The target is 3-methyladenine DNA glycosylase, with the sequence: MRFSEIHERAIARKGGVEELNARLPTPPPASALEQRSDDRYLAEMTCCVFKAGFVWRVIDKKWPDFEVAFHGFVPAYWQQVPPDVLETLACDERIVRNLQKIRTVPENARMIMDTVHTHGSFGAFLRQWPSSDQAGLLLWFKRHGSRLGGNSAQYFLRRVGWDGFIMSNDVIRVLRQAKLLDASTSSKKGLYQVQEAFNAWHEETGLPYSQLSRITSYSIDG

The starting minibinder has the sequence: MTKEEYIKSLEDALESLKLILKKAKKGEAEPPDEERGFQMGTGVTYEEALEKSINYVEDLIKKAKQ

Folding the sequences together gives this model.
Amino acid sequence: MRFSEIHERAIARKGGVEELNARLPTPPPASALEQRSDDRYLAEMTCCVFKAGFVWRVIDKKWPDFEVAFHGFVPAYWQQVPPDVLETLACDERIVRNLQKIRTVPENARMIMDTVHTHGSFGAFLRQWPSSDQAGLLLWFKRHGSRLGGNSAQYFLRRVGWDGFIMSNDVIRVLRQAKLLDASTSSKKGLYQVQEAFNAWHEETGLPYSQLSRITSYSIDG
Amino acid sequence: MTKEEYIKSLEDALESLKLILKKAKKGEAEPPDEERGFQMGTGVTYEEALEKSINYVEDLIKKAKQ
């Protein structure tokens, strides 16, 4: 299926080109990824972990307290903290007291520090990973991160400005109806089928992956 | 922020969450689109997320009054 067909459907459904364009993300330049410090990446990963299963504004309102409790999310500090520090945090009333989620902080700090040793910064690591292989990056997060599988990594990437797609139910429905996706999106096969579709659409249009993803989601039944 | 101000802010948040839950049970409230998409991958419904959030805020209020 050519993306122009999807694009025209989205325009029609949103009431015109201007109305559609007002709803599209604008990815920042790739250089912004390196300007974001490693502690801000750990903070955002942790925010995504804690938002799972909660109404987001509860977490957003408490976020200043999280920043204090987690000492500004410095990965070099967190990668080697003793377990009793984490147990103390699990009793801290100023954050969401969930030991399993709290344990992700040192685990993801170690992941970040490993990329710092090889690439200079987590932002440099992300910047060098091409948007044409988000599937590989998502598998990397699933293998190396803590609670960064499934949708969490996709939303994390969007929030830090990495140009990628979101496999929403609407996006998946479009891909299945177009017969571009026939495997589970949790499988390697399905994930690369999604990637191949978005790569073809990027080649056709020159549009950012984030915009292709949003337009696709708007092209179907609302 | 004083202890009384903190407790008041939690009580206000709790009242808001309970109102939203009541509307959600009637099909009259949905989360913002980005939040809805994120939570669908977790297997947690909006009502379940609201209930979990309410329980958390209730626990915070109980602890703050001790």

All structures and binding effects described here are computed predictions, not measurements.

## Methionine at position 52

Swapping the binder's lysine 52 to methionine is predicted to weaken binding relative to the starting design, the initial running best. Lys52, in the third helix, rests against the target's Phe54. Methionine could in principle do likewise, but the mutant cannot be placed reliably on the target, so the cause remains open.

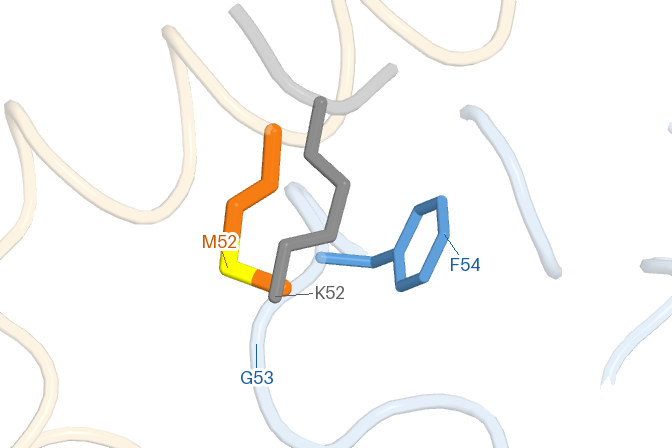
Lysine 52 to methionine near Gly53 and Phe54, with the old side chain in gray, the new one in orange and target residues in blue. These views use one predicted model apiece and draw its polar contacts as dashes; the discussion ignores those that don't recur across predictions.

## Valine at position 36

Changing arginine 36 to valine likely disfavors complex formation. This binder loop residue has no persistent partner in the starting complex, and the mutant's placement is uncertain, so the contacts offer no explanation.

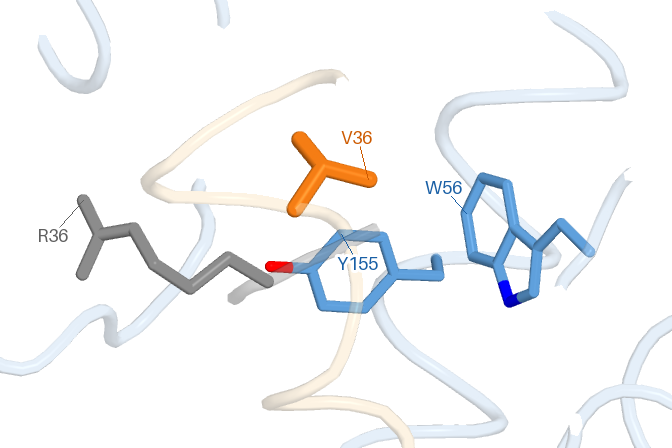
Arginine 36 to valine near target Trp56 and Tyr155, with the mutant superimposed on the earlier pose.

## Leucine at position 13

If alanine 13 is changed to leucine, the prediction is a large improvement in binding. Ala13, in the first helix, makes no lasting contact, whereas leucine just reaches the target's Arg57, Val58 and Lys61. The binder's Ser9 and Leu10 also engage Lys61, and its Asp33 gains a salt bridge to target Arg23. The larger nonpolar side chain may help seat the helix. This mutant becomes the running best.

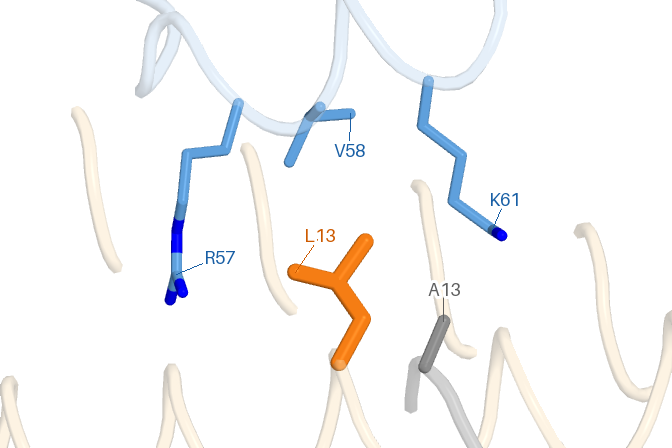
Alanine 13 to leucine beside target Arg57, Val58 and Lys61.

## Glutamate at position 40

Consider next methionine 40 to glutamate, which greatly helps modelled binding. Met40, in the second helix, lies against the target's Asn169. Glutamate preserves that contact and adds a hydrogen bond to the Asn169 backbone, although binder Asp33 stops packing against target Tyr218. A carboxylate accepts hydrogen bonds much better than methionine's sulfur, which plausibly explains the gain. Glu40 joins Leu13 in the running best.

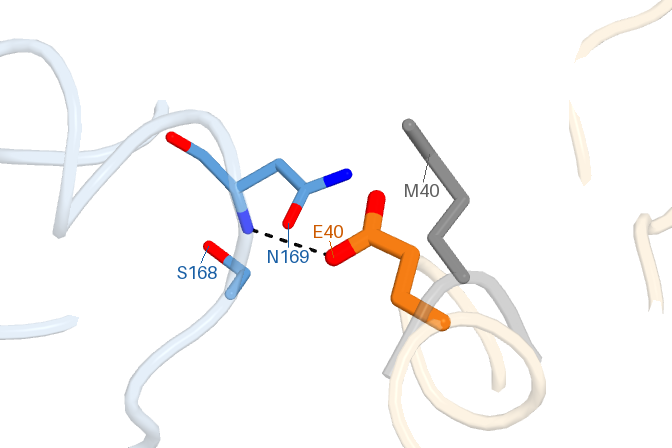
Methionine 40 to glutamate beside target Ser168 and Asn169.

## Isoleucine at position 40

The complex carrying glutamate 40 to isoleucine is predicted to be less tight than that of the running best. Isoleucine only grazes the target's Asn169, and its side chain cannot form the hydrogen bond. Binder Gly37 also loses its backbone bond to target Tyr155. As with methionine, a nonpolar residue seems a poorer match for this polar site.

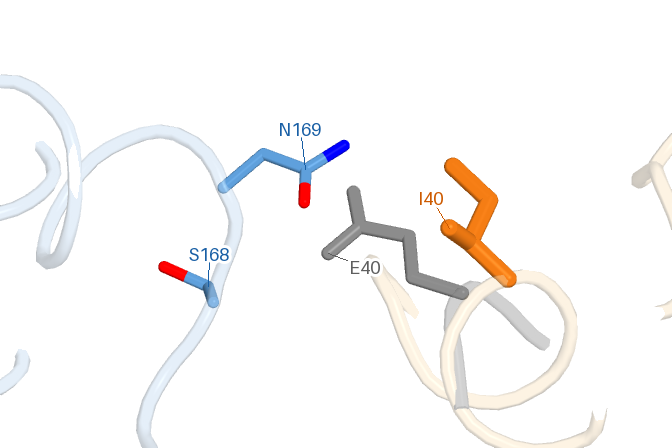
Glutamate 40 to isoleucine beside target Ser168 and Asn169.

## Threonine at position 53

With serine 53 changed to threonine, computed binding deteriorates sharply. Ser53, in the third helix, sits against the target's Val55 and hydrogen-bonds to its backbone. Threonine retains both interactions and also meets target Phe54 and Val58. Elsewhere, however, the binder's Arg36, Gly37 and Glu40 lose polar links to the target's Asp170, Tyr155 and Asn169, respectively. One extra methyl group may shift the binder enough to disturb distant contacts.

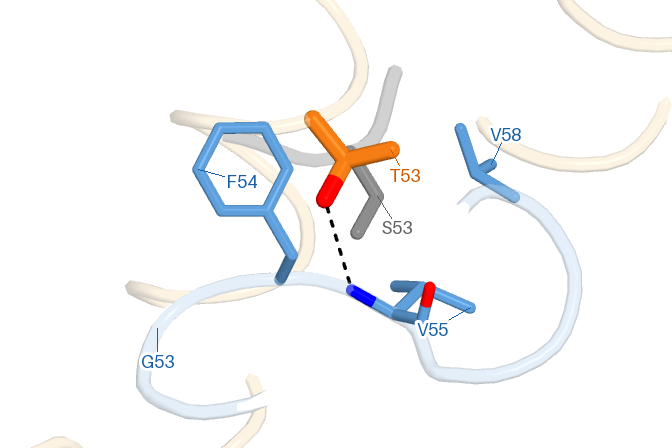
Serine 53 to threonine among target Gly53, Phe54, Val55 and Val58.

## Isoleucine at position 53

Swapping serine 53 to isoleucine is expected to disfavor complex formation strongly. The mutant has no dependable modelled pose, but isoleucine lacks the hydroxyl that bonds to the target's Val55 backbone, and its bulk probably crowds the site.

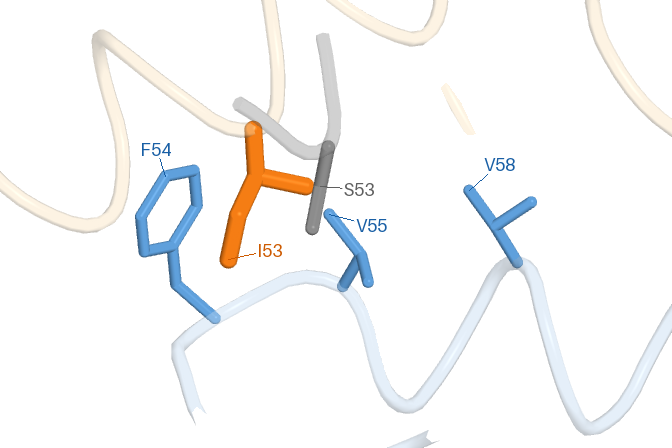
Serine 53 to isoleucine near target Phe54, Val55 and Val58.

## Lysine at position 39

If glutamine 39 is changed to lysine, the predicted result is severely impaired binding. From the second helix, Gln39 hydrogen-bonds to the target backbone at Lys51, Gly53 and Phe54. Lysine keeps only the bond to Phe54. An amide both donates and accepts hydrogen bonds, whereas an ammonium group only donates, which may leave lysine unable to satisfy this stretch of backbone.

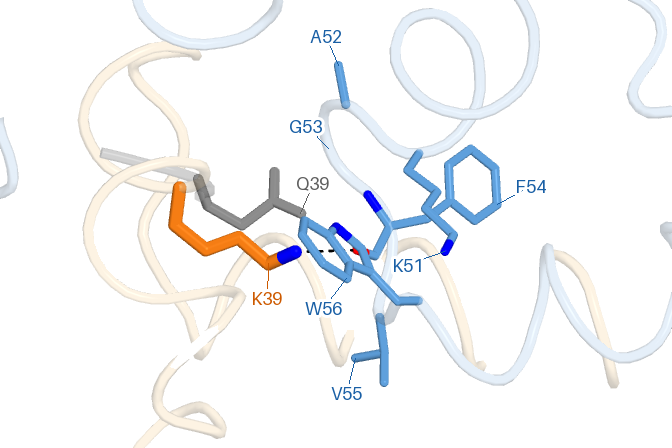
Glutamine 39 to lysine alongside the target segment from Lys51 to Trp56.

## Histidine at position 13

The next swap, leucine 13 to histidine, hurts predicted binding badly. Histidine lies against the same target residues as leucine: Arg57, Val58 and Lys61. Along the helix, though, binder Ser9 and Leu10 release Lys61, and binder Leu17 leaves target Val55. The polar ring may be ill suited to a surface formed by valine and the aliphatic stems of two basic residues.

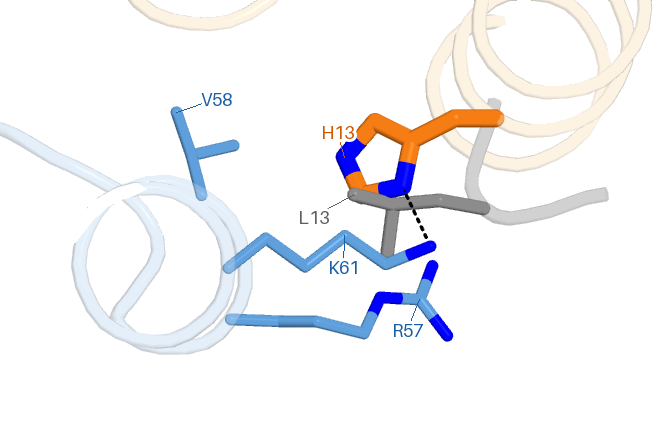
Leucine 13 to histidine beside target Arg57, Val58 and Lys61.

## Glutamine at position 53

The serine 53 to glutamine mutant is modelled to bind far less tightly than the running best. No trustworthy arrangement of the complex emerges. Glutamine can form hydrogen bonds, yet it does not stand in for serine at the target's Val55, which suggests, together with threonine and isoleucine, that size is limiting here.

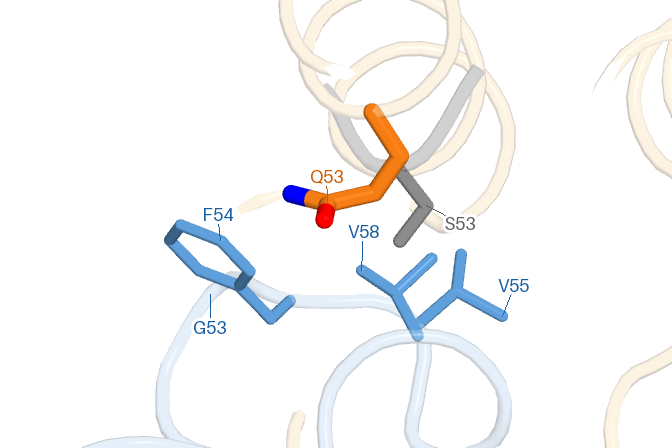
Serine 53 to glutamine near target Gly53, Phe54, Val55 and Val58.

## Serine at position 34

On changing glutamate 34 to serine, predicted binding holds roughly steady. Glu34, in the binder's loop, forms a salt bridge with target Arg214, whereas serine merely brushes target Trp56 and Tyr155. The bond from binder Gly37 to Tyr155 also disappears. The salt bridge apparently adds little, perhaps because pairing the charges scarcely repays the loss of their water. The running best keeps Glu34.

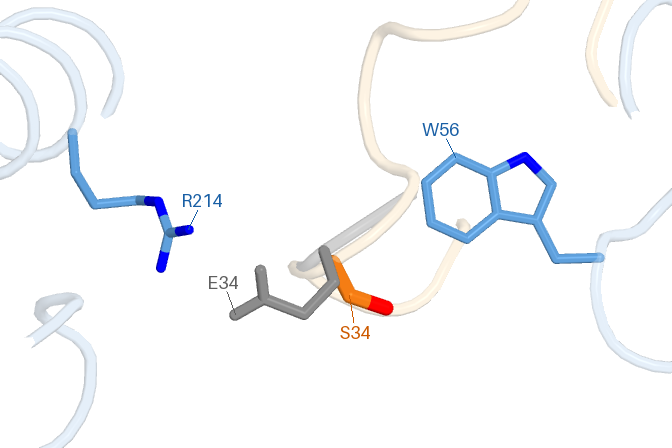
Glutamate 34 to serine with target Trp56 and Arg214.

## Phenylalanine at position 50

Changing leucine 50 to phenylalanine likely disfavors complex formation by a wide margin. Either side chain reaches from the third helix to the target's Val55. Binder Gly37 loses its bond to target Tyr155, but the preceding mutant tolerates that loss, so the contacts do not readily explain the result. The rigid ring may simply fit less well.

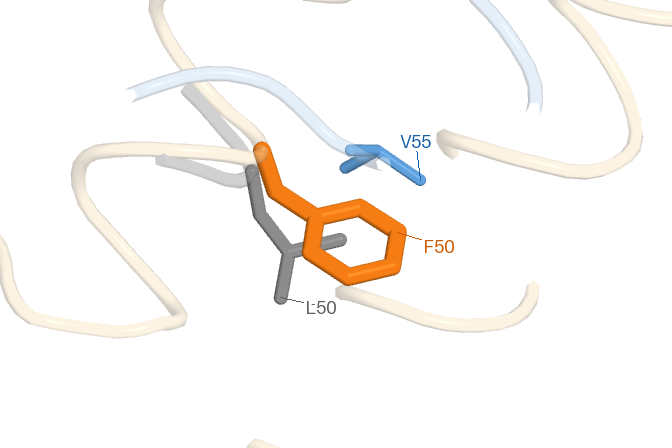
Leucine 50 to phenylalanine beside target Val55.

## Aspartate at position 35

If glutamate 35 is shortened to aspartate, the computed verdict is a large impairment of binding. From the loop, Glu35 contacts the target's Val55 and Trp56 and hydrogen-bonds to the Trp56 backbone. Aspartate retains only the packing against Trp56, and binder Gln39 loses its bonds to target Lys51 and Gly53. Since the charge is unchanged, reach is probably what matters.

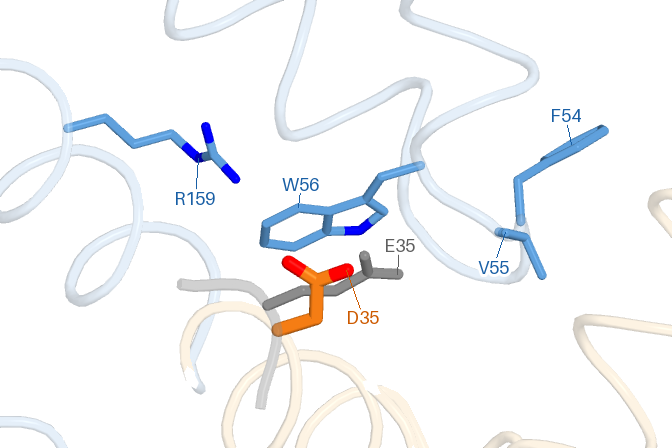
Glutamate 35 to aspartate with target Phe54, Val55, Trp56 and Arg159.

## Phenylalanine at position 13

Consider now leucine 13 to phenylalanine, which leaves predicted binding about the same. The ring covers target Arg57, Val58 and Lys61, as leucine does, although the binder's Ser9, Leu17 and Arg36 each lose a contact. Set against alanine and histidine, this suggests that hydrophobic bulk matters more than exact shape. Leu13 is retained.

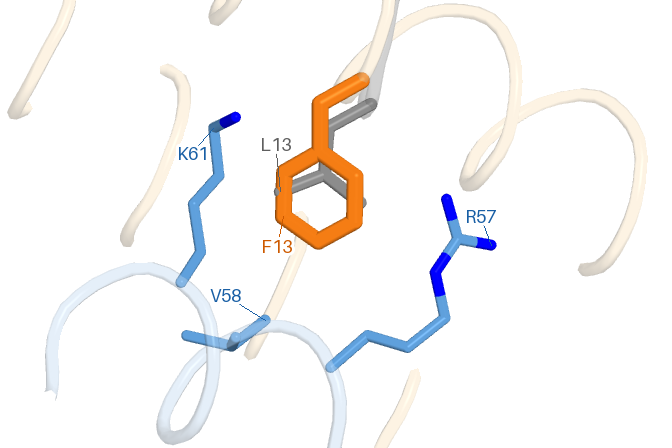
Leucine 13 to phenylalanine beside target Arg57, Val58 and Lys61.

## Tyrosine at position 39

The glutamine 39 to tyrosine mutant is expected to bind about as tightly as the running best. Tyrosine gives up glutamine's backbone bonds, but settles against target Val55 and Trp56 and bonds to the Trp56 backbone, which binder Glu35 ceases to do. This new packing, which lysine does not supply, may offset the losses. Gln39 stays in the running best.

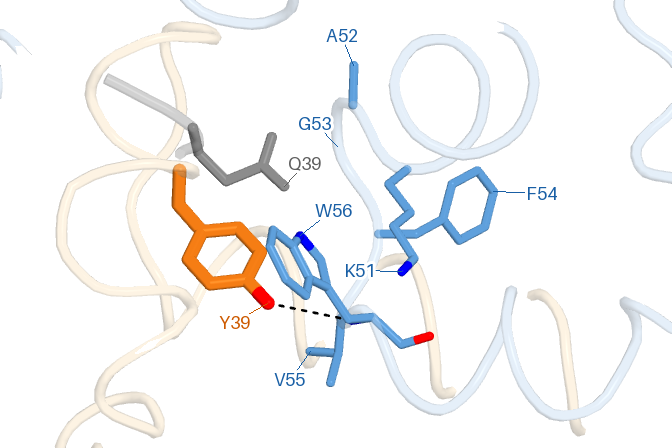
Glutamine 39 to tyrosine alongside the target segment from Lys51 to Trp56.

## Glutamine at position 36

With arginine 36 changed to glutamine, modelled binding deteriorates. In the running best, unlike the starting design, Arg36 forms a salt bridge with target Asp170 and bonds through its backbone to target Tyr155. Glutamine only skims target Trp56. Binder Glu35 and Gly37 also lose contacts while Asp33 and Glu34 gain others, suggesting that the loop rearranges without arginine.

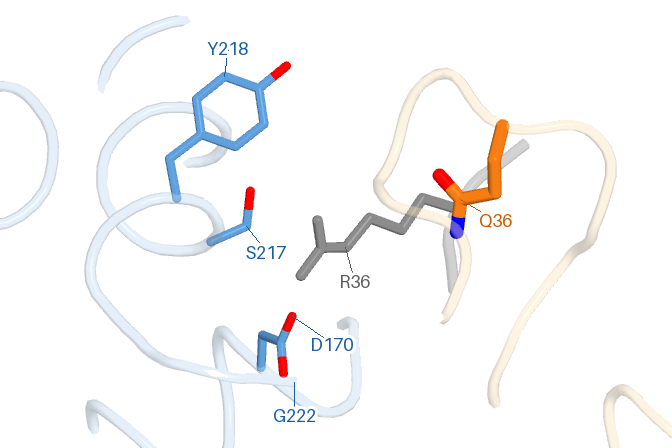
Arginine 36 to glutamine with target Asp170, Ser217, Tyr218 and Gly222.

## Lysine at position 35

Swapping glutamate 35 to lysine is predicted to disfavor complex formation heavily. Lysine abandons the target's Val55 and Trp56 and lies near the like charge of its Arg214. Neighbouring contacts are reshuffled, and binder Arg36 loses its salt bridge to target Asp170. Repulsion may compound the loss of the hydrogen bond to Trp56, which aspartate also fails to make.

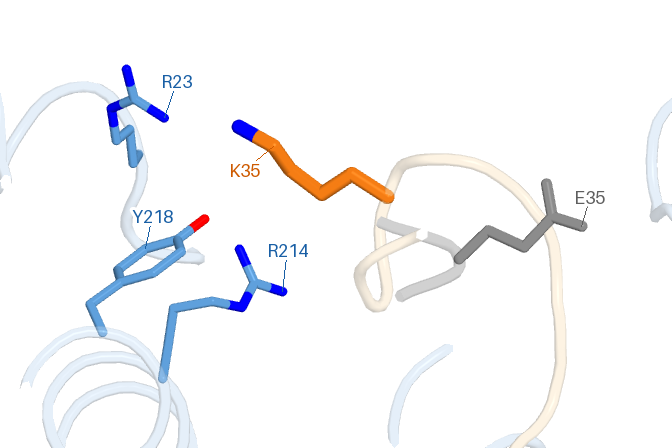
Glutamate 35 to lysine near target Arg23, Arg214 and Tyr218, with the earlier binder superimposed on the new pose.

## The best design and the target's preferences

The best design overall combines alanine 13 to leucine with methionine 40 to glutamate, and is predicted to bind far better than the starting design.

Its sequence is: MTKEEYIKSLEDLLESLKLILKKAKKGEAEPPDEERGFQEGTGVTYEEALEKSINYVEDLIKKAKQ

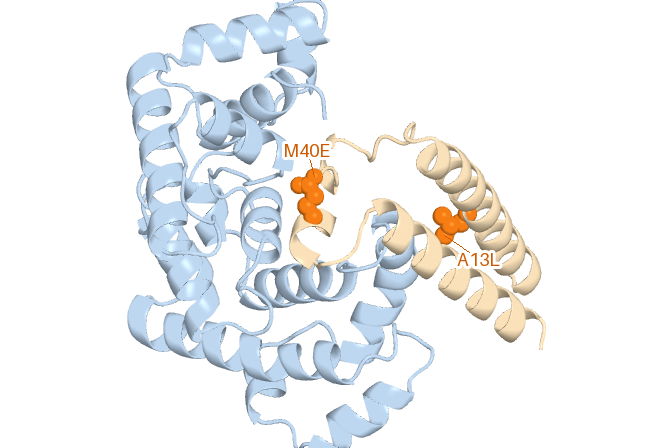
The whole final complex, with the target in pale blue, the binder in pale orange, and Leu13 and Glu40 as orange spheres.

The predictions favor a binder that covers the target's Phe54, Val55, Trp56 and Val58 while hydrogen-bonding to exposed backbone. In the binder's first helix, position 13 calls for a sizeable hydrophobic residue, leucine or phenylalanine, over alanine or histidine. In the second, position 40 favors glutamate, which bonds to target Asn169, over methionine or isoleucine, and position 39 accepts glutamine or tyrosine but not lysine. The binder's Phe38 and Tyr56 provide broad aromatic packing, although neither is varied here.

In the binder's loop, the models prefer the length and charge of glutamate at position 35 and arginine at position 36, whereas position 34 tolerates serine. In the third helix they prefer Leu50 to phenylalanine, Lys52 to methionine, and the small hydroxyl side chain of Ser53 to every larger one tried. The changes they most discourage are added bulk at positions 50 and 53, a polar ring at position 13, and swaps at positions 35 and 39 that give up bonds to the target backbone without adequate compensation.